The target is the putative bacterial phosphinothricin acetyltransferase YwnH.

Target sequence: MNLITRTALASDAKSITDIVNPIIESGRYVILDSTFSVSDQSFFIQYFPVNGVFLVAEDHDSKTVLGYQTVEPYASYSRALDHVGIITTYVDEKHHRQGVATSLFASTLDIARSRGFEKLVAQVRSDNEVALHTYLKHGFEVSGRAKSHAKINGKYIDEITLEVFL

Starting minibinder sequence: DEIAEILRELYRYFTTEQLHRAYQELKKARAAGRAGDEDLADIARQFTSDPDVVETLRQFLQWFRDNQ

The two are predicted to dock like this:
Amino acid sequence: MNLITRTALASDAKSITDIVNPIIESGRYVILDSTFSVSDQSFFIQYFPVNGVFLVAEDHDSKTVLGYQTVEPYASYSRALDHVGIITTYVDEKHHRQGVATSLFASTLDIARSRGFEKLVAQVRSDNEVALHTYLKHGFEVSGRAKSHAKINGKYIDEITLEVFL
Amino acid sequence: DEIAEILRELYRYFTTEQLHRAYQELKKARAAGRAGDEDLADIARQFTSDPDVVETLRQFLQWFRDNQ
């Protein structure tokens, strides 16, 4: 596998929905409860914040997108928050533990730093052990826990906040 | 052009994930036959209490209702 990372294009929408929609449908990893059409995903890629980071990890040989990661301003309504970004990571479950997340983190954090971000925040369901371990492995530390933050299939789930300084 | 300006303003207050959630609420409301202008405002009020931000988010939802 020859992993590269590159900026996402609107034409990646099909590949991105093929990764995120099964994750949503499983009900085990994220708070989202509806899948995205290719056109919706294309729209959100096209209009992604200009100072944000949106990368895909691709097997260069097969041109297969294996995961993606975003950083966007945490909040822009106050200049006091300009240095804070929120990060989101999705990896195709068939390719876990193949260096996809590591490749994404290396590139994304470097670019986020160059864009002026000084801290990244991630928000993860307390029962998403894979995501929690991934963020911890890449230098994030737990900063908070919102109890009973999500209600999914009648079950209350805490949301854990993690952060890293760039 | 108009949607680009609306989104530029909304990204001051919301992440892409939050806007995805608002869009998902629109899809549910449309399936239930409740996608009139006040219904869109009700969806927007789930995400913020600031009246100006409510109106901007309502305009985003309206654009999707009318163009998607």
């Amino acid at each position: 596998m020859n992993l590269i990372t590159r900026t996402a294009l609107a034409s990646d929408a099909k590949s991105i929905t093929d990764i995120v929609n099964p994750i949503i449908e499983s009900g085990r990893y994220v708070i989202l409860d509806s899948t995205f059409s290719v056109s919706d995903q294309s729209f959100f890629i096209q209009y992604f914040p200009v100072n944000g980071v949106f990368l895909v990890a691709e097997d260069h040989d097969s041109k297969t997108v294996l995961g993606y990661q975003t950083v966007e301003p945490y909040a822009s309504y106050s200049r006091a928050l300009d240095h804070v970004g929120i990060i989101t990571t999705y990896v195709d479950e068939k390719h876990h533990r193949q260096g996809v997340a590591t490749s994404l983190f290396a590139s994304t954090l470097d670019i986020a730093r160059s864009r002026g971000f000084e801290k990244l925040v991630a928000q993860v369901r307390s029962d998403n052990e894979v995501a929690l371990h991934t963020y911890l492995k890449h230098g994030f530390e737990v900063s908070g826990r919102a109890k009973s933050h999500a209600k999914i299939n009648g079950k209350y789930i805490d949301e854990i906040t993690l952060e890293v300084f760039l | 052009d108009e949607i680009a300006e609306i989104l530029r303003e909304l990204y001051r207050y919301f992440t892409t994930e939050q806007l995805h959630r608002a869009y998902q609420e629109l899809k549910k409301a449309r399936a239930a036959g409740r996608a009139g202008d006040e219904d869109l405002a009700d969806i927007a009020r789930q995400f913020t209490s600031d009246p100006d931000v409510v109106e901007t988010l309502r305009q985003f939802l309206q654009w999707f209702r009318d163009n998607q």

All structures and binding outcomes described here are computed predictions, not measurements.

Following D52E in step 1, the complex shows essentially unchanged predicted binding. Position 52, in the binder's fourth helix, makes no lasting contact with the target as either aspartate or glutamate, so the longer acid has no evident partner. The starting design remains the baseline.

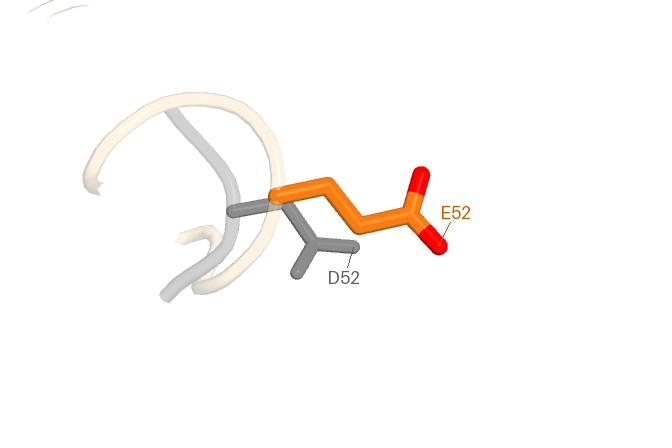
D52E, with the old side chain gray and the new one orange; target residues, blue in close-ups, are too distant to be drawn here. Throughout, dashed lines are the polar contacts of just the one model drawn; the discussion ignores those that don't recur across predictions.

Step 2 tests F64V, which yields no appreciable change in predicted affinity. Phe64, in the binder's fourth helix, rests against target Phe43. Valine loses that contact, as does binder Ile3, while binder Tyr23 gains one with target Phe44 and binder Gln24 hydrogen-bonds to target Asp40. These shifts may offset one another, and the edit is not kept.

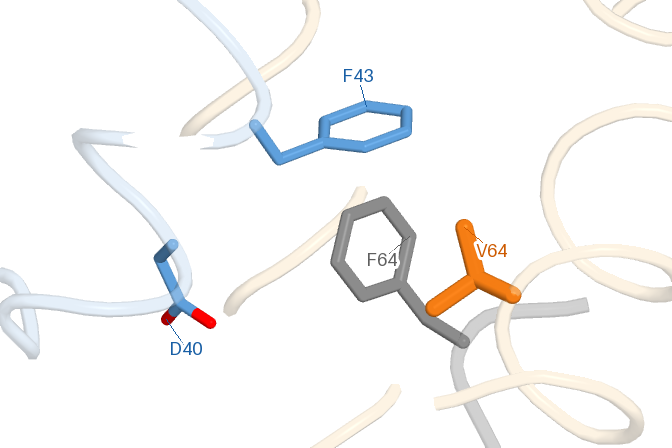
F64V with target Asp40 and Phe43.

Given T16A in step 3, the variant is expected to fall far short of the baseline. Thr16, in the binder's second helix, lies against target Phe44 and hydrogen-bonds to Glu72, on a target strand, through both backbone and side chain. The alanine variant cannot be placed reliably on the target and is discarded. Threonine probably anchors the interface by offering a hydroxyl to the acid and a methyl group to its nonpolar surroundings.

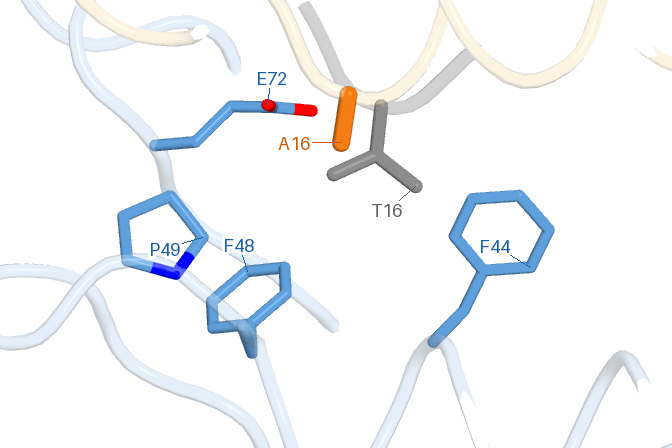
T16A with target Phe44, Phe48, Pro49 and Glu72.

In step 4, Y23M boosts predicted binding. Tyr23, in the binder's second helix, touches and hydrogen-bonds to target Asp40. Methionine gives up the bond but contacts both Asp40 and Phe44 on the target helix, suggesting that a flexible nonpolar chain fits here better than a rigid phenol. This variant becomes the baseline.

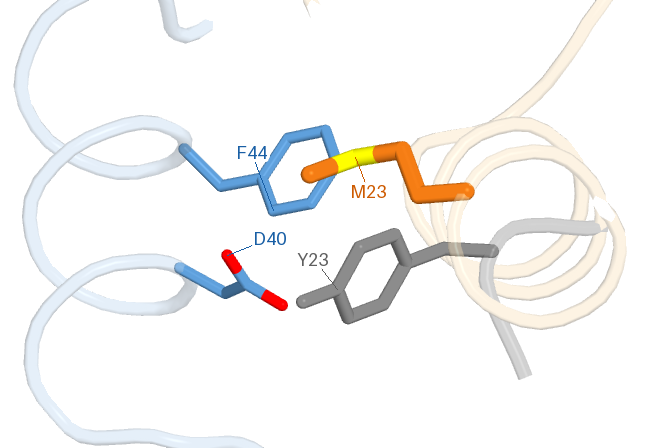
Y23M with target Asp40 and Phe44.

Following I3F in step 5, the complex shows impaired predicted binding. Ile3, in the binder's first helix, contacts target Phe43 and Tyr47, whereas phenylalanine meets only Phe43. Binder Trp63 also loses Phe43, although binder His20 gains a hydrogen bond to the backbone of target Thr35. Isoleucine's shape seems better matched to the two target rings, and it stays.

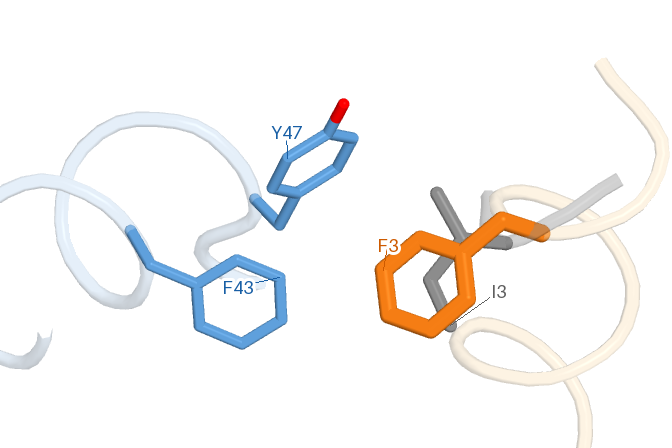
I3F with target Phe43 and Tyr47.

Step 6 combines T16N, E17I and K27Q, giving a large loss in predicted affinity. All three lie in the binder's second helix. Asn16 keeps target Phe44 and the backbone hydrogen bond to target Glu72, but lacks the side-chain bond. Ile17 touches target Leu32 as glutamate does, and Gln27 forfeits lysine's salt bridge to target Asp40. Either lost polar interaction could contribute, and none of the edits is kept.

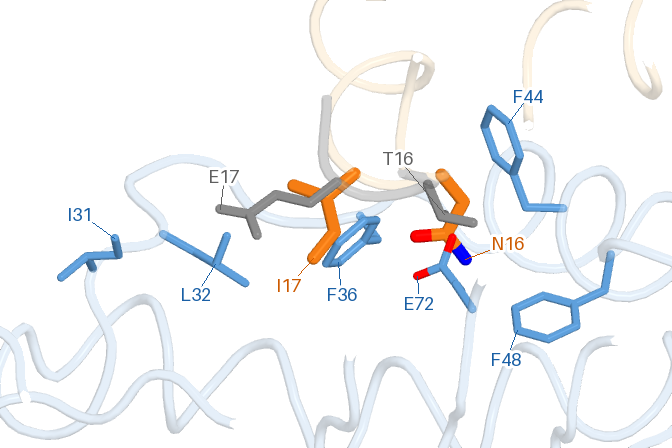
T16N and E17I with target Ile31, Leu32, Phe36, Phe44, Phe48 and Glu72.

Given Y13F in step 7, the variant is expected to surpass the baseline. Either ring, in the binder's first helix, rests against Tyr77 in a target loop. With the hydroxyl gone, binder Tyr11 gains a hydrogen bond to the backbone of target Tyr47, and binder Thr16 settles against target Phe48 and Glu72. The less polar ring may let this region seat more closely. The edit joins Y23M in the baseline.

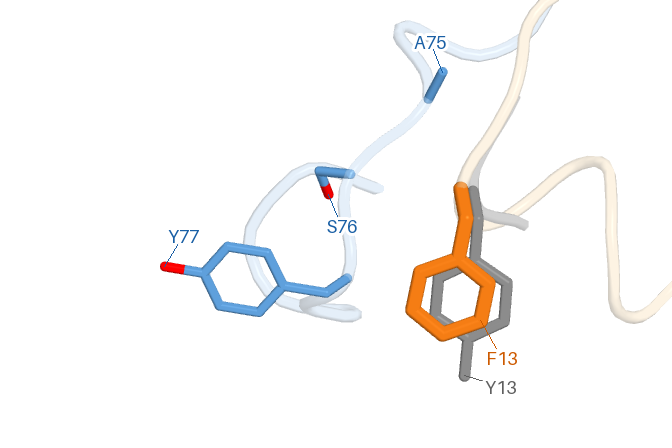
Y13F with target Ala75, Ser76 and Tyr77.

In step 8, Y11V, F13L and E17R together sharply reduce predicted binding. The first two remove rings from the binder's first helix: Tyr11, which engages target Tyr47 and Pro49, and Phe13, which meets target Tyr77. The third reverses a charge beside target Leu32. No dependable bound arrangement emerges, so the lost aromatic surface is only a plausible cause. The baseline stands.

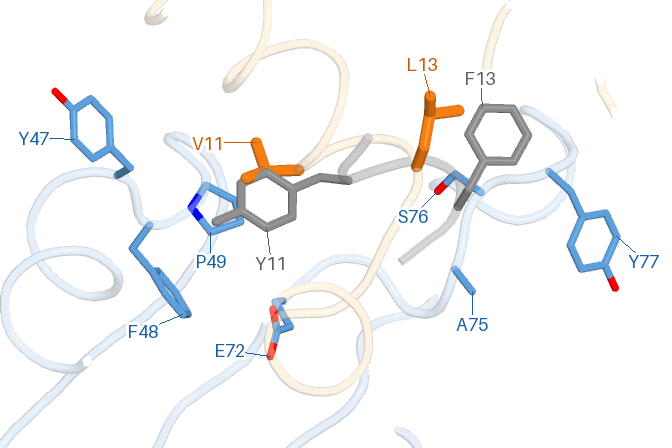
Y11V and F13L with target residues including Tyr47, Pro49 and Tyr77.

Following A35D in step 9, the complex shows much the same predicted binding. This binder loop position does not engage the target before or after the edit, so the added charge presumably matters little. Alanine is retained.

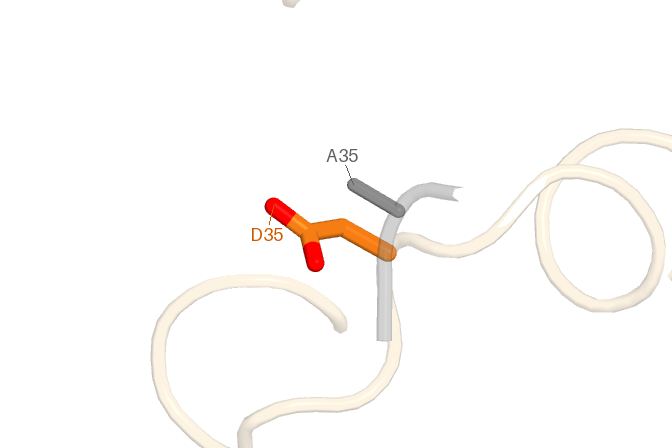
A35D, with no target residue near enough to be drawn.

Step 10 tests T15S, with no clear change in predicted affinity. Thr15, in the loop before the binder's second helix, lies against target Glu72, while the smaller serine only grazes target Glu72 and Ala75. Binder Arg12 approaches target Arg79, and the three contacts gained in step 7 disappear, so they may not fully explain that step's result. The edit is not kept.

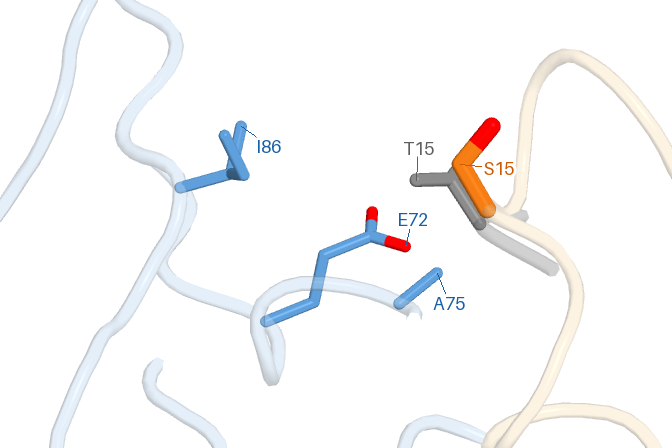
T15S with target Glu72, Ala75 and Ile86.

Given E17Q, D52E and T56A in step 11, the variant is expected to bind better than the baseline. Binder Gln17 preserves the contact with target Leu32, while positions 52 and 56, in the binder's fourth helix, stay clear of the target. Binder Arg12 moves near the like-charged target Arg79. The contacts do not explain the gain. A neutral amide may suit the nonpolar leucine better than an acid, but no variant isolates that edit. All three enter the baseline.

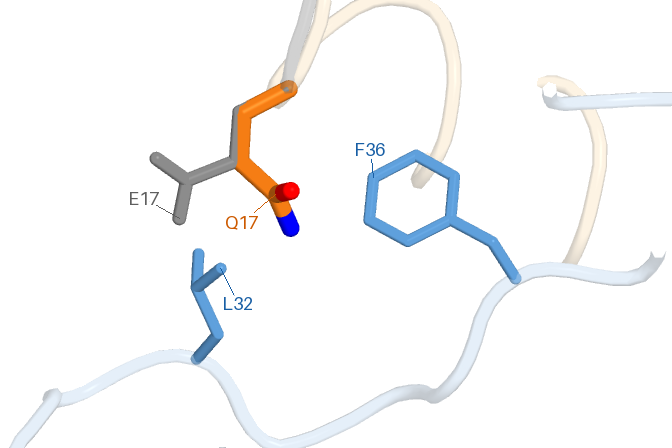
E17Q with target Leu32 and Phe36.

In step 12, T15S, applied to the new baseline, leaves predicted binding about as it was. Serine again only brushes target Glu72 and Ala75, this time without other contact changes. Threonine's methyl group appears dispensable here, though Thr15 stays in the binder.

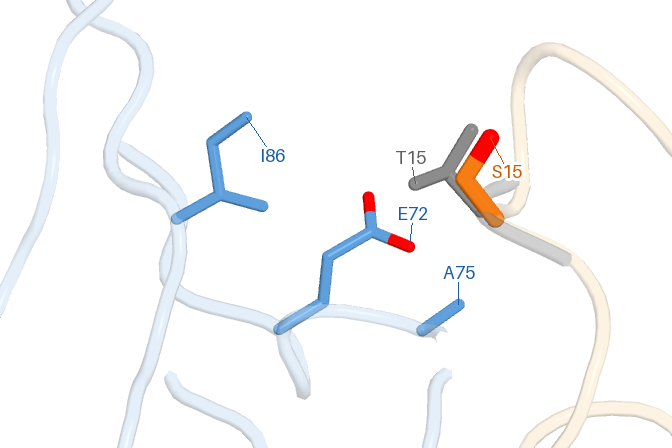
T15S with target Glu72, Ala75 and Ile86.

Following Y11W, T16R and F64D in step 13, the complex shows greatly impaired predicted binding. Binder Trp11 keeps tyrosine's contacts and adds target Phe44. Binder Arg16 forms a salt bridge with target Glu72, but loses threonine's close fit against that residue and target Phe48, and binder Thr15 also loses Glu72. Binder Asp64 gives up a marginal contact with target Asp40. The edits are not separable, although the result is consistent with position 16 needing threonine's compact shape as well as its polarity. None is kept.

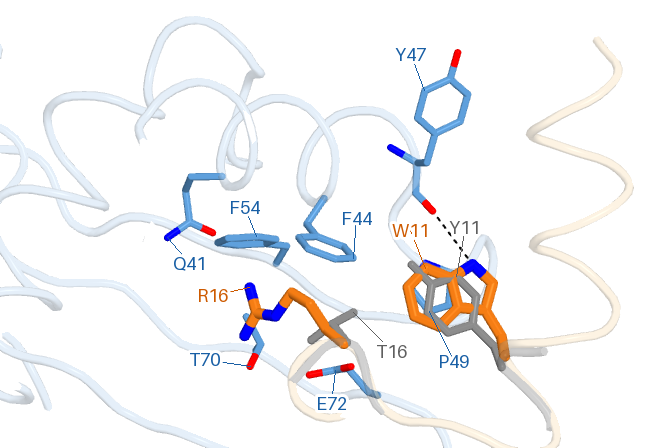
T16R and Y11W with target residues including Phe44, Tyr47, Pro49 and Glu72.

Step 14 tests F64L and finds no appreciable change in predicted affinity. In this baseline, binder Phe64 only skims target Asp40, and leucine makes no persistent contact. As with valine, the ring appears unnecessary, and the baseline is unchanged.

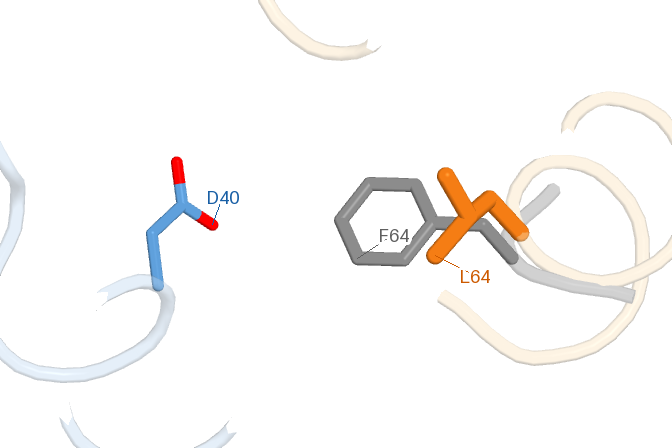
F64L with target Asp40.

Given I3R, Q17R and Q24E in step 15, the variant is expected to bind far less well than the baseline. Binder Arg3 loses target Phe43 and hardly reaches target Tyr47. Binder Arg17 keeps target Leu32, adding contact with target Thr88 and a hydrogen bond to target Tyr90. In the binder's second helix, Glu24 replaces a hydrogen bond to target Asp40 with a pairing of like charges. Lost nonpolar contact and repulsion may outweigh the additions, and the set is discarded.

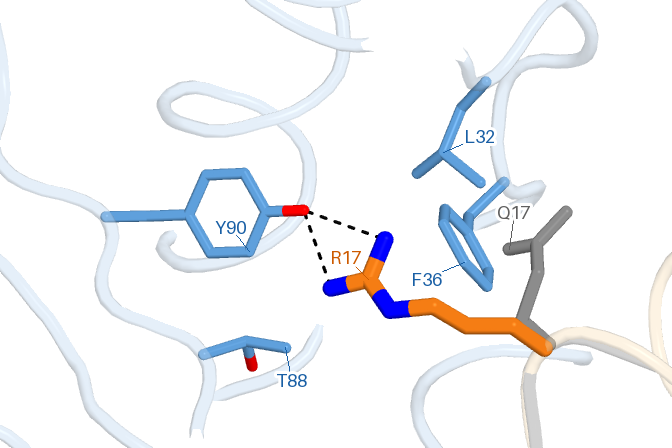
Q17R with target Leu32, Phe36, Thr88 and Tyr90.

In step 16, Q17L, V54A and F60Y together reduce predicted binding. Binder Leu17 contacts target Phe36 as well as Leu32. In the binder's fourth helix, position 54 remains away from the target, and Tyr60 meets target Phe43 as phenylalanine does. The contacts do not account for the loss, and the baseline stands.

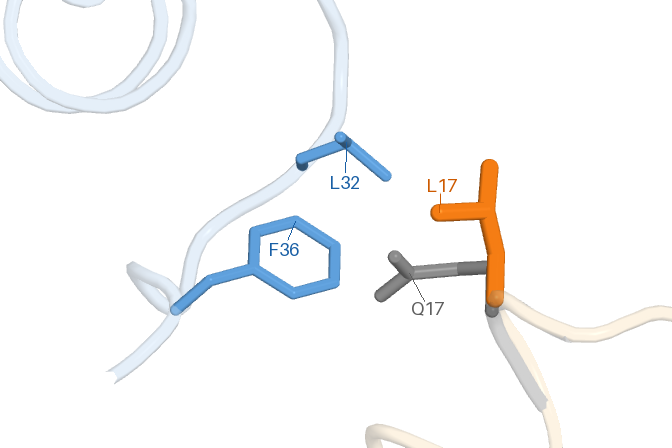
Q17L with target Leu32 and Phe36.

Following R12L in step 17, the complex shows weaker predicted binding. Position 12, in the binder's first helix, keeps its backbone hydrogen bond to the backbone of target Ser76, but leucine loses contact with target Arg79. Two arginines can stack despite their like charges, and that contact may be worth more than the repulsion costs. Arginine is retained.

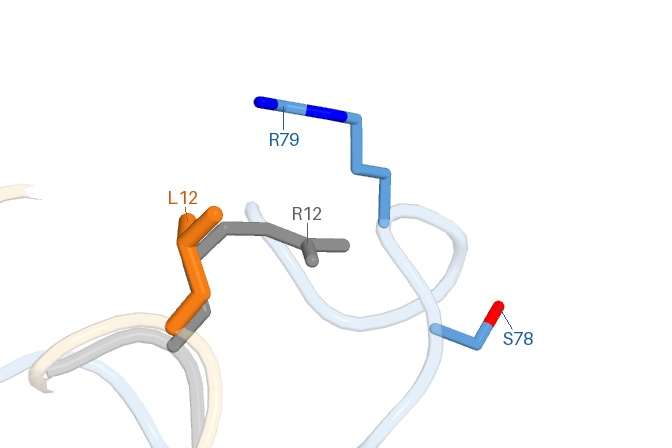
R12L with target Ser78 and Arg79.

Step 18 combines F13Y, T15R and L26M, giving a loss in predicted affinity. Binder Tyr13 leaves target Tyr77 and only grazes target Ser76, and the contacts gained in step 7 are lost. Binder Arg15 trades target Glu72 for target Tyr74 and Ile86, hydrogen-bonding to the Tyr74 backbone. Position 26, in the binder's second helix, stays off the interface. Undoing the favorable Y13F edit probably contributes, though the others may too. None is kept.

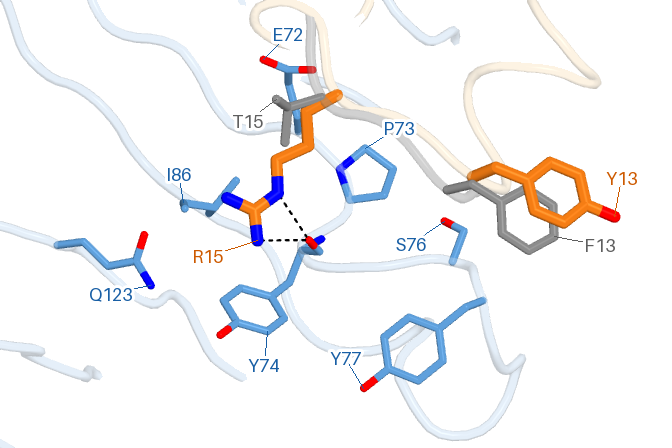
T15R and F13Y with target residues including Glu72, Tyr74, Ser76, Tyr77 and Ile86.

The best design is the step 11 variant, carrying Y13F, E17Q, Y23M, D52E and T56A. It is predicted to bind far better than the starting design, with a confidently modelled interface.

Final sequence: DEIAEILRELYRFFTTQQLHRAMQELKKARAAGRAGDEDLADIARQFTSDPEVVEALRQFLQWFRDNQ

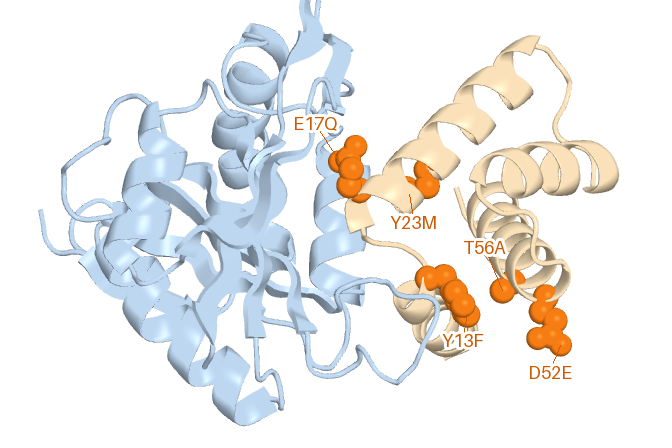
The final complex, with the target pale blue, the binder pale orange and side chains that differ from the start as orange spheres.

The predictions favor a binder that covers the target's aromatic helix face, Phe43, Phe44 and Tyr47, with well-fitted nonpolar side chains. Binder Ile3 is preferred to phenylalanine and Met23 to tyrosine, while binder Leu7, Leu19, His20, Phe60 and Trp63 supply further contact. Binder Thr16 appears central, joining a compact fit to hydrogen bonds with target Glu72. Along the target loops, the predictions favor binder Phe13 against Tyr77 and binder Arg12 beside Arg79. Binder Tyr11 at target Pro49, binder Gln17 at target Leu32, and the binder's hydrogen-bond donors Gln24 and Lys27 at target Asp40 are supported less directly, having been changed only in combinations.

Binder positions 35 and 52 tolerate the edits tried, as does 15 with serine and 64 with valine or leucine. The predictions argue against replacing binder Thr16 or restoring the hydroxyl at binder position 13 and, more tentatively, against removing the binder's rings at 11 and 13, charging its position 3 or placing an acid beside target Asp40.